Q: A histidine on a helix, with hydrophobic side chains for neighbours, marks a site on the zebrafish UPF0764 protein C16orf89 homolog. That protein is the target, and the binder is a nanobody.

Target sequence: DVIDNILMSLSKGITYFDMQGSNINLDGVVGYIILQAQLREATRTWPHSDFLSLSQRAAAISMLKRLSKSLSTAASTLQETDPKYFKEFEPILDSSFWSLPGEWSSTDPSLVYTSVRAMECYDEHMSDKCMTFLLGTWKDNGTPCIVTKTCRDTMTQFGCPHYSLSHQLLYFMIGTMKGCSKMLKGDLRLSRVNITVGHYKRIFCSNMMKSNQDIFKNSLTGQMQDIFIENILLCGLVGFSDFYKLDWLQSILTWQDQEAGCFGKEEDISHIFEEFLDAPHKRVKRREKTLTDGCSSHMTGVAVSALGGFLNFYLSEQDITKRPII

Starting nanobody: DVQLVESGGGLVQPGGSLRLSCAASGFTFSSYAVGWFRQAPGKEREFIGAISAKGDNFWYAVEEKGRFTISRDNSKNTLYLQMNSLRPEDTAVYYCAKATAWPYYDESGYDYWGQGTLVTVSS

Predicted starting complex, target first:
């Protein structure tokens, strides 16, 4: 049962967070915050079809209670250990910030770029700064929903790879969830073609889909697993359900450390080889923290929240009021 | 052989309306976005708008200000351009094109083009 497999994996991920939450950095904690939102929605809308469904819902309720308790402690720890980063991104550490999709849509292969740049378009510092302008945390009592020319040009350029692409999507997601849609639309009018926020999200996710298809074909390496999962997390949150593929789910489940419950654990020398090799791209994620047990804070966070997205998607497929007529 | 054939051009008075058609053959029409461009004498070809393969997304040049509407009928393999409130500046050869990649507002996003249909807006 797909739902059971997802719930088992999430339970292990929450147990990991119970044990290691004070050591997980802000990027990883955000993943658990998103999972909190996903579990809250799933338990609210769970179909009542039989005894197994009730048992599954009860397990999800129990996980949500455990997670909510651990998140309170983790947030307090982040405030102490990384106060500047915490202050800048505190608004996204609230599960009510994260909107979940009400309806499902699909990406469009005809929106794939003619060419993709070999190198990331911008670094993590640029990305963080642009997001703080949306959040209003760029200074004490800063005005939210500021879209500077530099940020607009950076976040609307086409052809970006990997993490710079996923962070362009995240920028528009944060802007939408913060309530900046009017300011985003206004600045977009300066382009010679009227491209809406919705269009940008679909263009970015269509290219994230192409990237994931290519990654999946070419044997997933440890580094590529992280961006592969991030693309599923983000585009699934926007509502692109074609990311919720069974064979992609099965792959993610195999990457979980069964004893620890985390992701990205360094087990062999292939990670070391990639560190010595001249990789064609650099990661543009906020910060990576490898924990003392070898687990990746970032990959664990994106994995549990991506799995929460799979949960909500497959639950919606069991809702007979939403099934297509055949 | 991929073919795109525009029709419906002609002479129209300022303020008038005209509907162009583009008949597509030689490819699976419903699988591709399609677009309209125009080229006035002595000028570069300019983007008018595009419509997604399923017909659920639209992109229009800002200059059109809502005067033009793109539609498609996948059962007839036909793309349409409804032009209203026509002005003498709209006089041009109008082309339809098959999209192959993003961005749709650049000619580089298109691999096949029609021969064009002339629209003249004059009293």
């Amino acid at each position: 049962d797909v739902i059971d497999n997802i719930l088992m994996s999430l339970s292990k991920g929450i147990t990991y967070f119970d044990m290691q939450g004070s050591n997980i950095n802000l990027d990883g904690v955000v993943g658990y915050i998103i999972l909190q939102a996903q579990l809250r929605e799933a338990t609210r809308t769970w179909p009542h079809s039989d005894f197994l469904s009730l048992s599954q819902r009860a397990a999800a309720i129990s996980m949500l209670k455990r997670l909510s308790k651990s998140l309170s402690t983790a947030a307090s720890t982040l405030q102490e250990t990384d106060p500047k980063y915490f202050k800048e991104f505190e608004p996204i550490l609230d599960s009510s910030f994260w909107s979940l999709p009400g309806e499902w849509s699909s990406t469009d292969p005809s929106l794939v770029y003619t060419s993709v740049r070999a190198m990331e378009c911008y670094d993590e510092h640029m990305s963080d700064k642009c997001m703080t302008f949306l959040l209003g945390t760029w200074k004490d009592n800063g005005t939210p929903c500021i879209v500077t020319k530099t940020c607009r040009d950076t976040m609307t350029q086409f052809g970006c790879p990997h993490y710079s692409l996923s962070h362009q999507l995240l920028y528009f997601m944060i802007g939408t969830m913060k309530g900046c849609s009017k300011m985003l639309k206004g600045d977009l009018r300066l382009s010679r073609v009227n491209i809406t926020v919705g269009h940008y999200k679909r263009i970015f996710c269509s290219n994230m889909m192409k990237s994931n298809q290519d990654i999946f074909k070419n044997s997933l390496t440890g580094q590529m697993q992280d961006i592969f999962i991030e693309n599923i997390l983000l585009c699934g949150l926007v509502g692109f359900s074609d990311f919720y593929k069974l064979d992609w789910l099965q792959s993610i489940l195999t990457w979980q450390d069964q004893e620890a419950g985390c992701f990205g654990k360094e087990e062999d020398i292939s990670h070391i080889f990639e560190e010595f090799l001249d990789a064609p791209h650099k990661r543009v994620k906020r910060r990576e923290k490898t924990l003392t047990d070898g687990c990746s804070s970032h990959m664990t966070g994106v994995a549990v929240s991506a799995l929460g997205g799979f949960l909500n998607f497959y639950l919606s497929e069991q809702d007979i009021t939403k099934r297509p007529i055949i | 052989d991929v073919q795109l054939v525009e029709s419906g051009g002609g002479l129209v008075q300022p303020g008038g309306s005209l509907r162009l058609s583009c008949a597509a053959s030689g490819f699976t029409f419903s699988s591709y976005a399609v677009g309209w461009f125009r080229q006035a004498p002595g000028k570069e070809r300019e983007f008018i708008g595009a419509i997604s393969a399923k017909g659920d997304n639209f992109w229009y040049a800002v200059e059109e200000k809502g005067r033009f509407t793109i539609s498609r009928d996948n059962s007839k393999n036909t793309l349409y351009l409804q032009m209203n409130s026509l002005r003498p500046e709209d006089t041009a050869v109008y082309y339809c094109a098959k999209a192959t990649a993003w961005p749709y507002y650049d000619e580089s996003g298109y691999d096949y083009w029609g021969q064009g249909t002339l629209v003249t807006v004059s009293s």

How do the two meet?

A: Every structure and outcome here is a computer model's prediction of binding, not a measurement. Numbering runs sequentially along each chain, without an antibody scheme. In the binder's CDR3, W102 rests against target L111, Y113, F158 and I203, with Y104 and Y105 making contacts alongside it. W59 in CDR2 meets the histidine, target H199, while framework residues F47, Y60 and V62 engage the target loop from R192 to N194.

Q: With that as the parent sequence, what do D56Q and F58T do?

A: The variant ranks worse, so the parent sequence stays. In the parent, these CDR2 residues only graze the target, D56 at R202 and F58 at H199. With both mutations, the model cannot place the binder reliably. Such light contacts hardly explain that, and neither mutation can be blamed alone.

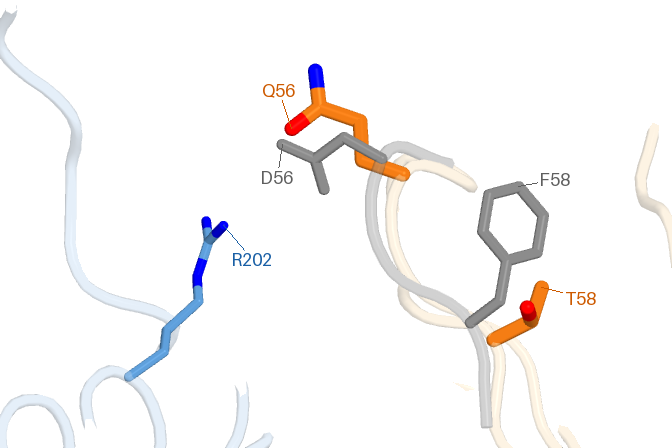
D56Q and F58T near target R202, with old side chains in gray, new ones in orange and the target in blue. Throughout, dashed lines are the polar contacts of just the one model drawn; only those that persist from model to model count as bonds in the text.

Q: What about A53G with F58L?

A: This variant outperforms in silico and becomes the parent sequence. Binder position 53 has no persistent target contact as either alanine or glycine, and L58 brushes target H199 as F58 does. Binder Y60 even loses its backbone hydrogen bond to target N194, so the contacts leave the gain unexplained.

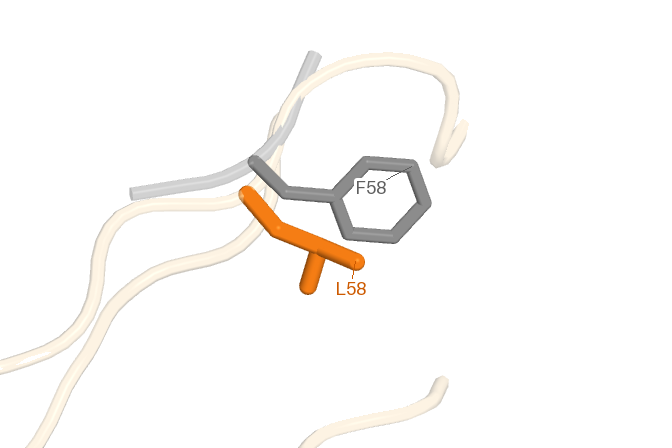
F58L, with no target residue near enough to be drawn.

Q: How does G109S in CDR3 fare?

A: The predicted effect is positive, and S109 is carried forward. Glycine and serine both just reach target T114, while binder N57 loses a hydrogen bond to target H199. Serine allows less backbone freedom and might steady the loop, but no new contact supports that inference.

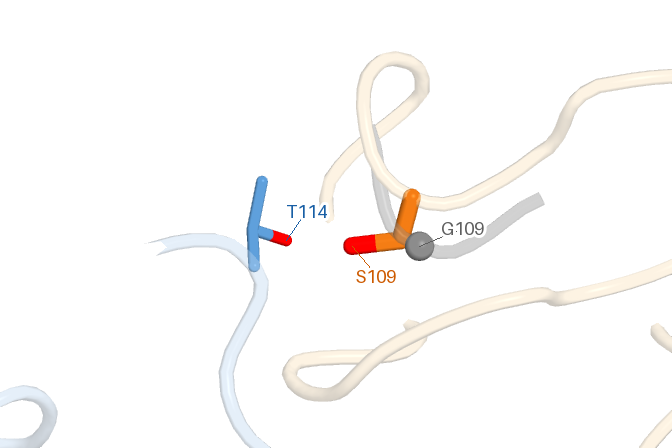
G109S beside target T114.

Q: What happens with N57Q and Y104S?

A: The variant ranks far worse and is dropped. In the parent sequence, N57 skims target H199 and R202, whereas Y104 lies against target S110 and L111 and hydrogen-bonds to both the side chain and backbone of S110. The variant has no trustworthy placement. Losing the ring is a plausible cause, although N57Q may contribute.

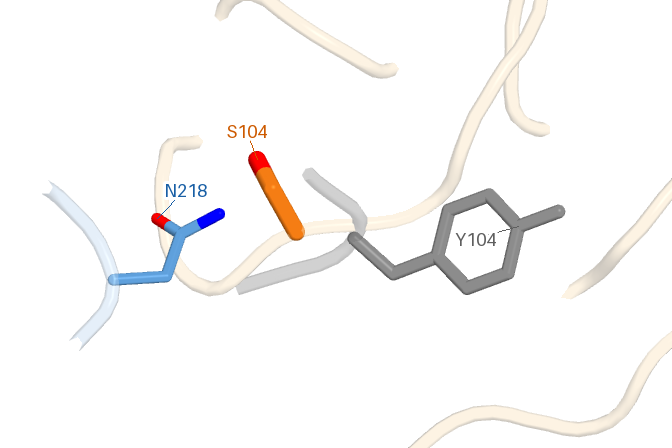
Y104S with target N218, the old binder overlaid on the new pose.

Q: And W102V together with Y104T?

A: The modelled interface deteriorates sharply, and neither mutation is kept. Parent W102 spans target L111, Y113, F158, I195 and I203, and its backbone pairs with those of V112 and T114. Valine probably cannot fill so broad a hydrophobic patch, and threonine lacks the ring that binder Y104 lays on target S110 and L111. The new pose is too uncertain to read, and the two effects cannot be separated.

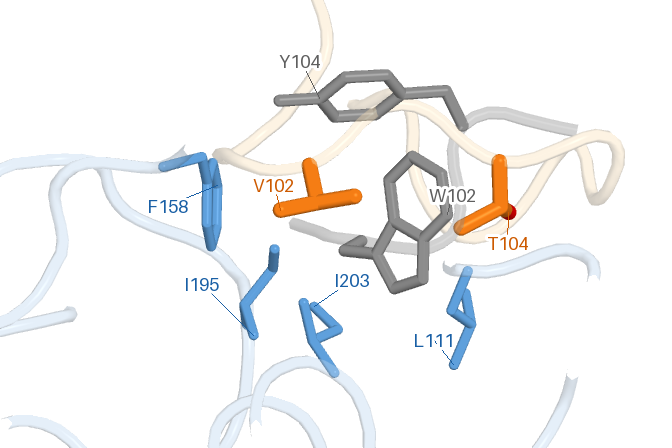
W102V and Y104T with target L111, F158, I195 and I203, the old binder overlaid on the new pose.

Q: What comes of K54S with Y104F?

A: The variant is more likely to bind, by the model, and becomes the parent sequence. F104 gives up the hydrogen bonds to target S110 but still rests on S110 and L111. Binder K54 hydrogen-bonds to target S106, whereas S54 has no lasting contact, and the salt bridge from binder D56 to target R202 also goes. Neither mutation earns the credit alone, but set beside serine and threonine, phenylalanine suggests that the ring matters more than the hydroxyl at 104.

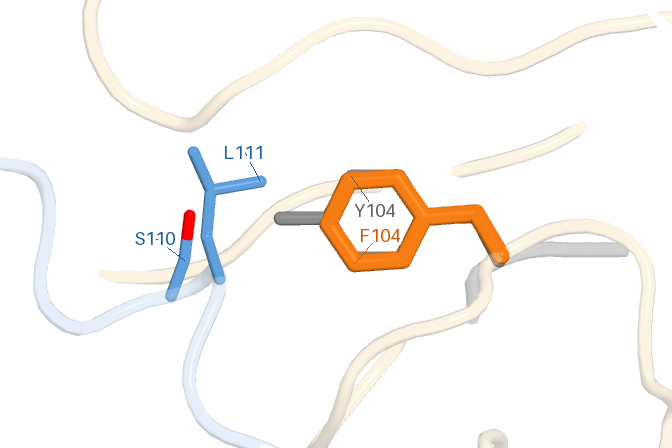
Y104F with target S110 and L111.

Q: What does N57G do on its own?

A: The predicted effect is neutral, so N57 stays. Asparagine leans on target H199, which glycine scarcely reaches. Hydrogen bonds appear from binder Y60 to target N194 and from binder W102 and S109 to target T114, while binder W59 leaves target V193. The gains and losses may cancel.

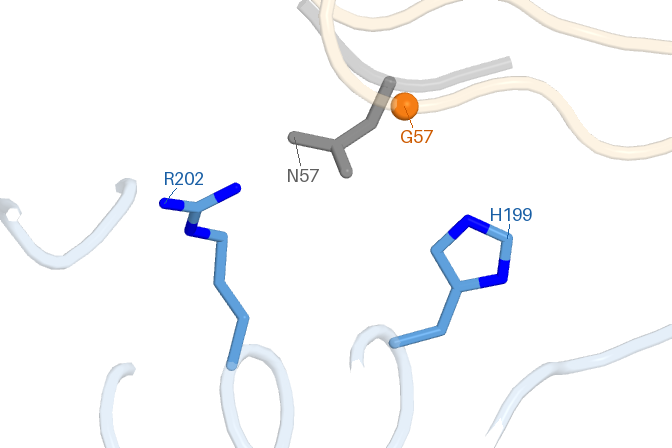
N57G near target H199 and R202.

Q: And N57S?

A: It ranks better and joins the parent sequence. Serine also loosens the contact with target H199, touching it and R202 only lightly, but binder S54 now hydrogen-bonds to target D108 through both backbone and side chain. Since glycine brings no gain, smaller size alone seems insufficient. Serine may favor a CDR2 shape that presents S54 to the aspartate.

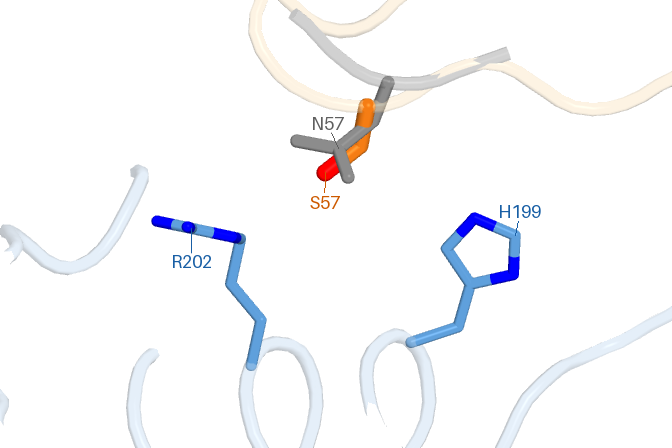
N57S near target H199 and R202.

Q: How do L58H and W59H compare with that parent sequence?

A: They rank about level and are not adopted. Binder position 58 keeps its hydrogen bond to target H199, which uses the backbone and so needs no particular side chain. Binder W59 covers target L111, V193 and H199 and hydrogen-bonds to H199, while the smaller H59 retains only the packing against H199. New contacts from binder V62 to target N194 and binder Y105 to target L188 may compensate.

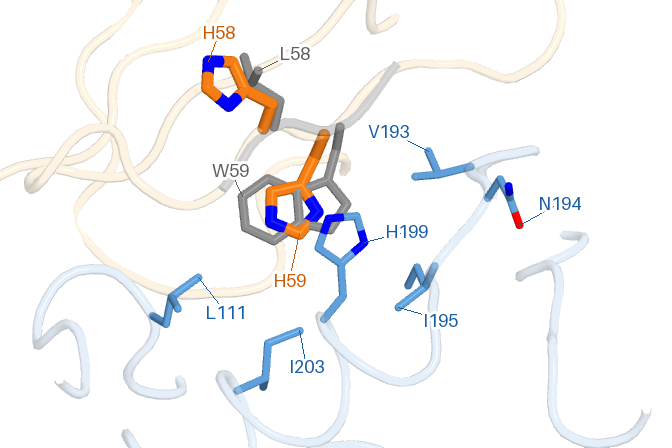
L58H and W59H with target residues including L111, V193 and H199.

Q: What about G53L and W59L?

A: The ranking is essentially unchanged, as is the parent sequence's hold on its place. L53 keeps glycine's backbone hydrogen bond to target S110 and adds packing against D108, P109 and S110. L59 trades the tryptophan's contacts for one with target I195. Among other shifts, binder Y60 regains its bond to target N194 and binder S54 loses its backbone bond to target D108, apparently an even exchange overall.

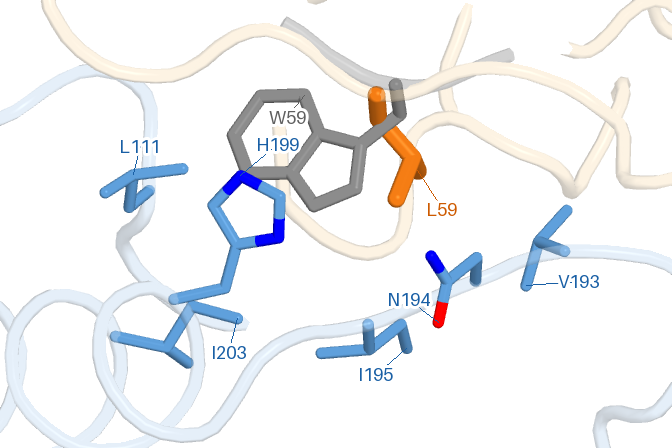
W59L with target residues including L111, I195 and H199.

Q: And if L58H is paired with W59M?

A: The variant performs about the same in silico, so it is set aside. H58 preserves the backbone bond to target H199. Flexible M59 still reaches target V193 and H199, though it lacks the tryptophan's hydrogen bond and L111 contact. Binder S52 picks up target L111, and binder G53 and Y60 gain backbone bonds to target D108 and N194 respectively, perhaps making up the difference.

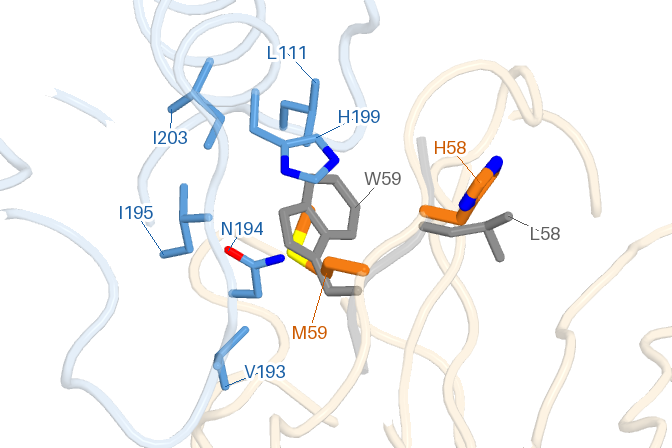
L58H and W59M with target residues including V193, N194 and H199.

Q: What is the effect of W59F with A101G?

A: The modelled interface improves greatly, and both mutations enter the parent sequence. F59 loses the tryptophan's contact with target V193 and its hydrogen bond to H199, but stays against L111 and H199 and adds I203. In CDR3, A101 presses on target T114, whereas G101 only brushes S110, V112 and T114. A compact nonpolar ring may suit the helical surface, and glycine may ease the backbone beside binder W102, but no variant isolates either mutation.

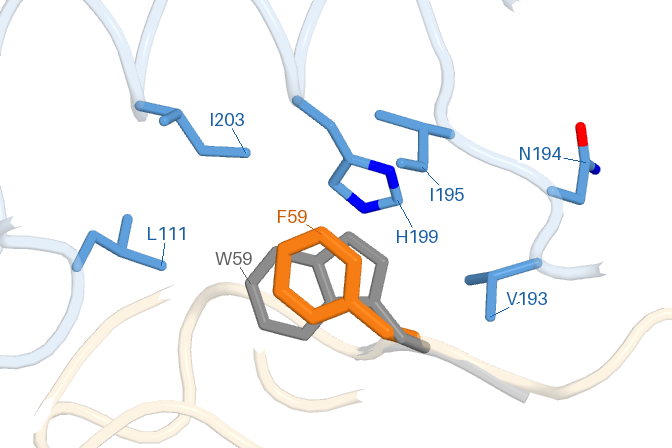
W59F with target residues including L111, H199 and I203.

Q: What does P103Q do?

A: It underperforms in silico by a wide margin, so proline stays. P103 hardly meets target T114, and Q103 has no stable contact. Next door, however, binder W102 loses its packing against target L111 and its backbone bonds to V112 and T114. New contacts, including W102 with target L190 and a salt bridge from binder D56 to target R202, do not make up for it. Proline's rigid ring probably holds the tryptophan in register.

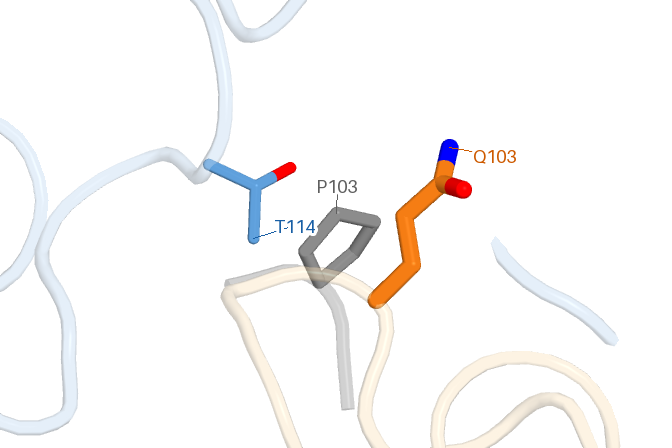
P103Q beside target T114.

Q: How about D56W?

A: The variant is about as likely to bind, by the model, and D56 is retained. Aspartate makes only glancing contact with target R202, while tryptophan lies against it. Aromatic rings often pair well with arginine, but this added contact brings no predicted benefit.

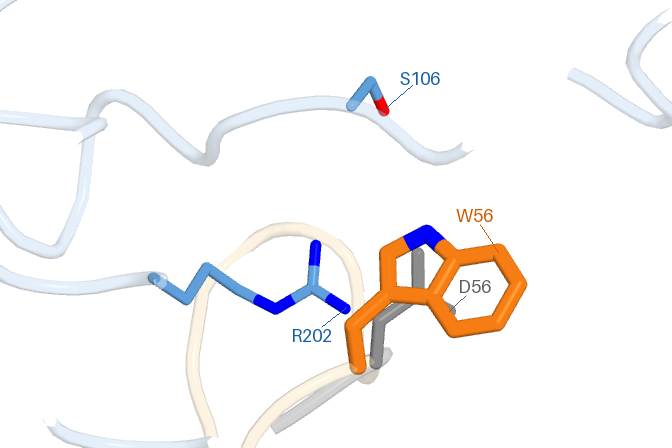
D56W with target S106 and R202.

Q: Which design ranks best overall?

A: The one carrying A53G, K54S, N57S, F58L, W59F, A101G, Y104F and G109S. It ranks far better than the start, and its interface is predicted with confidence.

Its sequence: DVQLVESGGGLVQPGGSLRLSCAASGFTFSSYAVGWFRQAPGKEREFIGAISGSGDSLFYAVEEKGRFTISRDNSKNTLYLQMNSLRPEDTAVYYCAKATGWPFYDESSYDYWGQGTLVTVSS

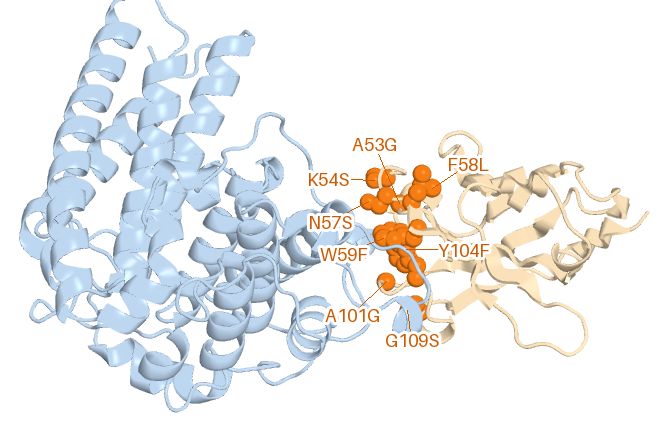
The whole final complex, with the target in pale blue, the binder in pale orange and side chains that differ from the start as orange spheres.

Q: So what does this target want from a binder?

A: The predictions favor aromatic side chains gathered around target L111, supported by backbone hydrogen bonds. In the binder's CDR3, that means tryptophan at 102, reaching F158, I195 and I203 on the target, followed by proline at 103 and a ring at 104 that needs no hydroxyl. Binder F47, V62 and Y105 surround target V193, while the backbones of binder Y60 and V62 pair with target N194 and R192, though no variant tests those binder positions.

In CDR2, the predictions favor serine at 57, with S52 and S54 offering hydrogen bonds to target D108. Position 59 tolerates several side chains, but the best-ranked combination puts phenylalanine against target H199 and I203, together with glycine at binder position 101. Extra bulk at 56 offers no computed advantage. The changes to avoid, by the model, are glutamine in place of P103, the pairing of D56Q with F58T, and combinations that swap the rings at 102 or 104 for small side chains.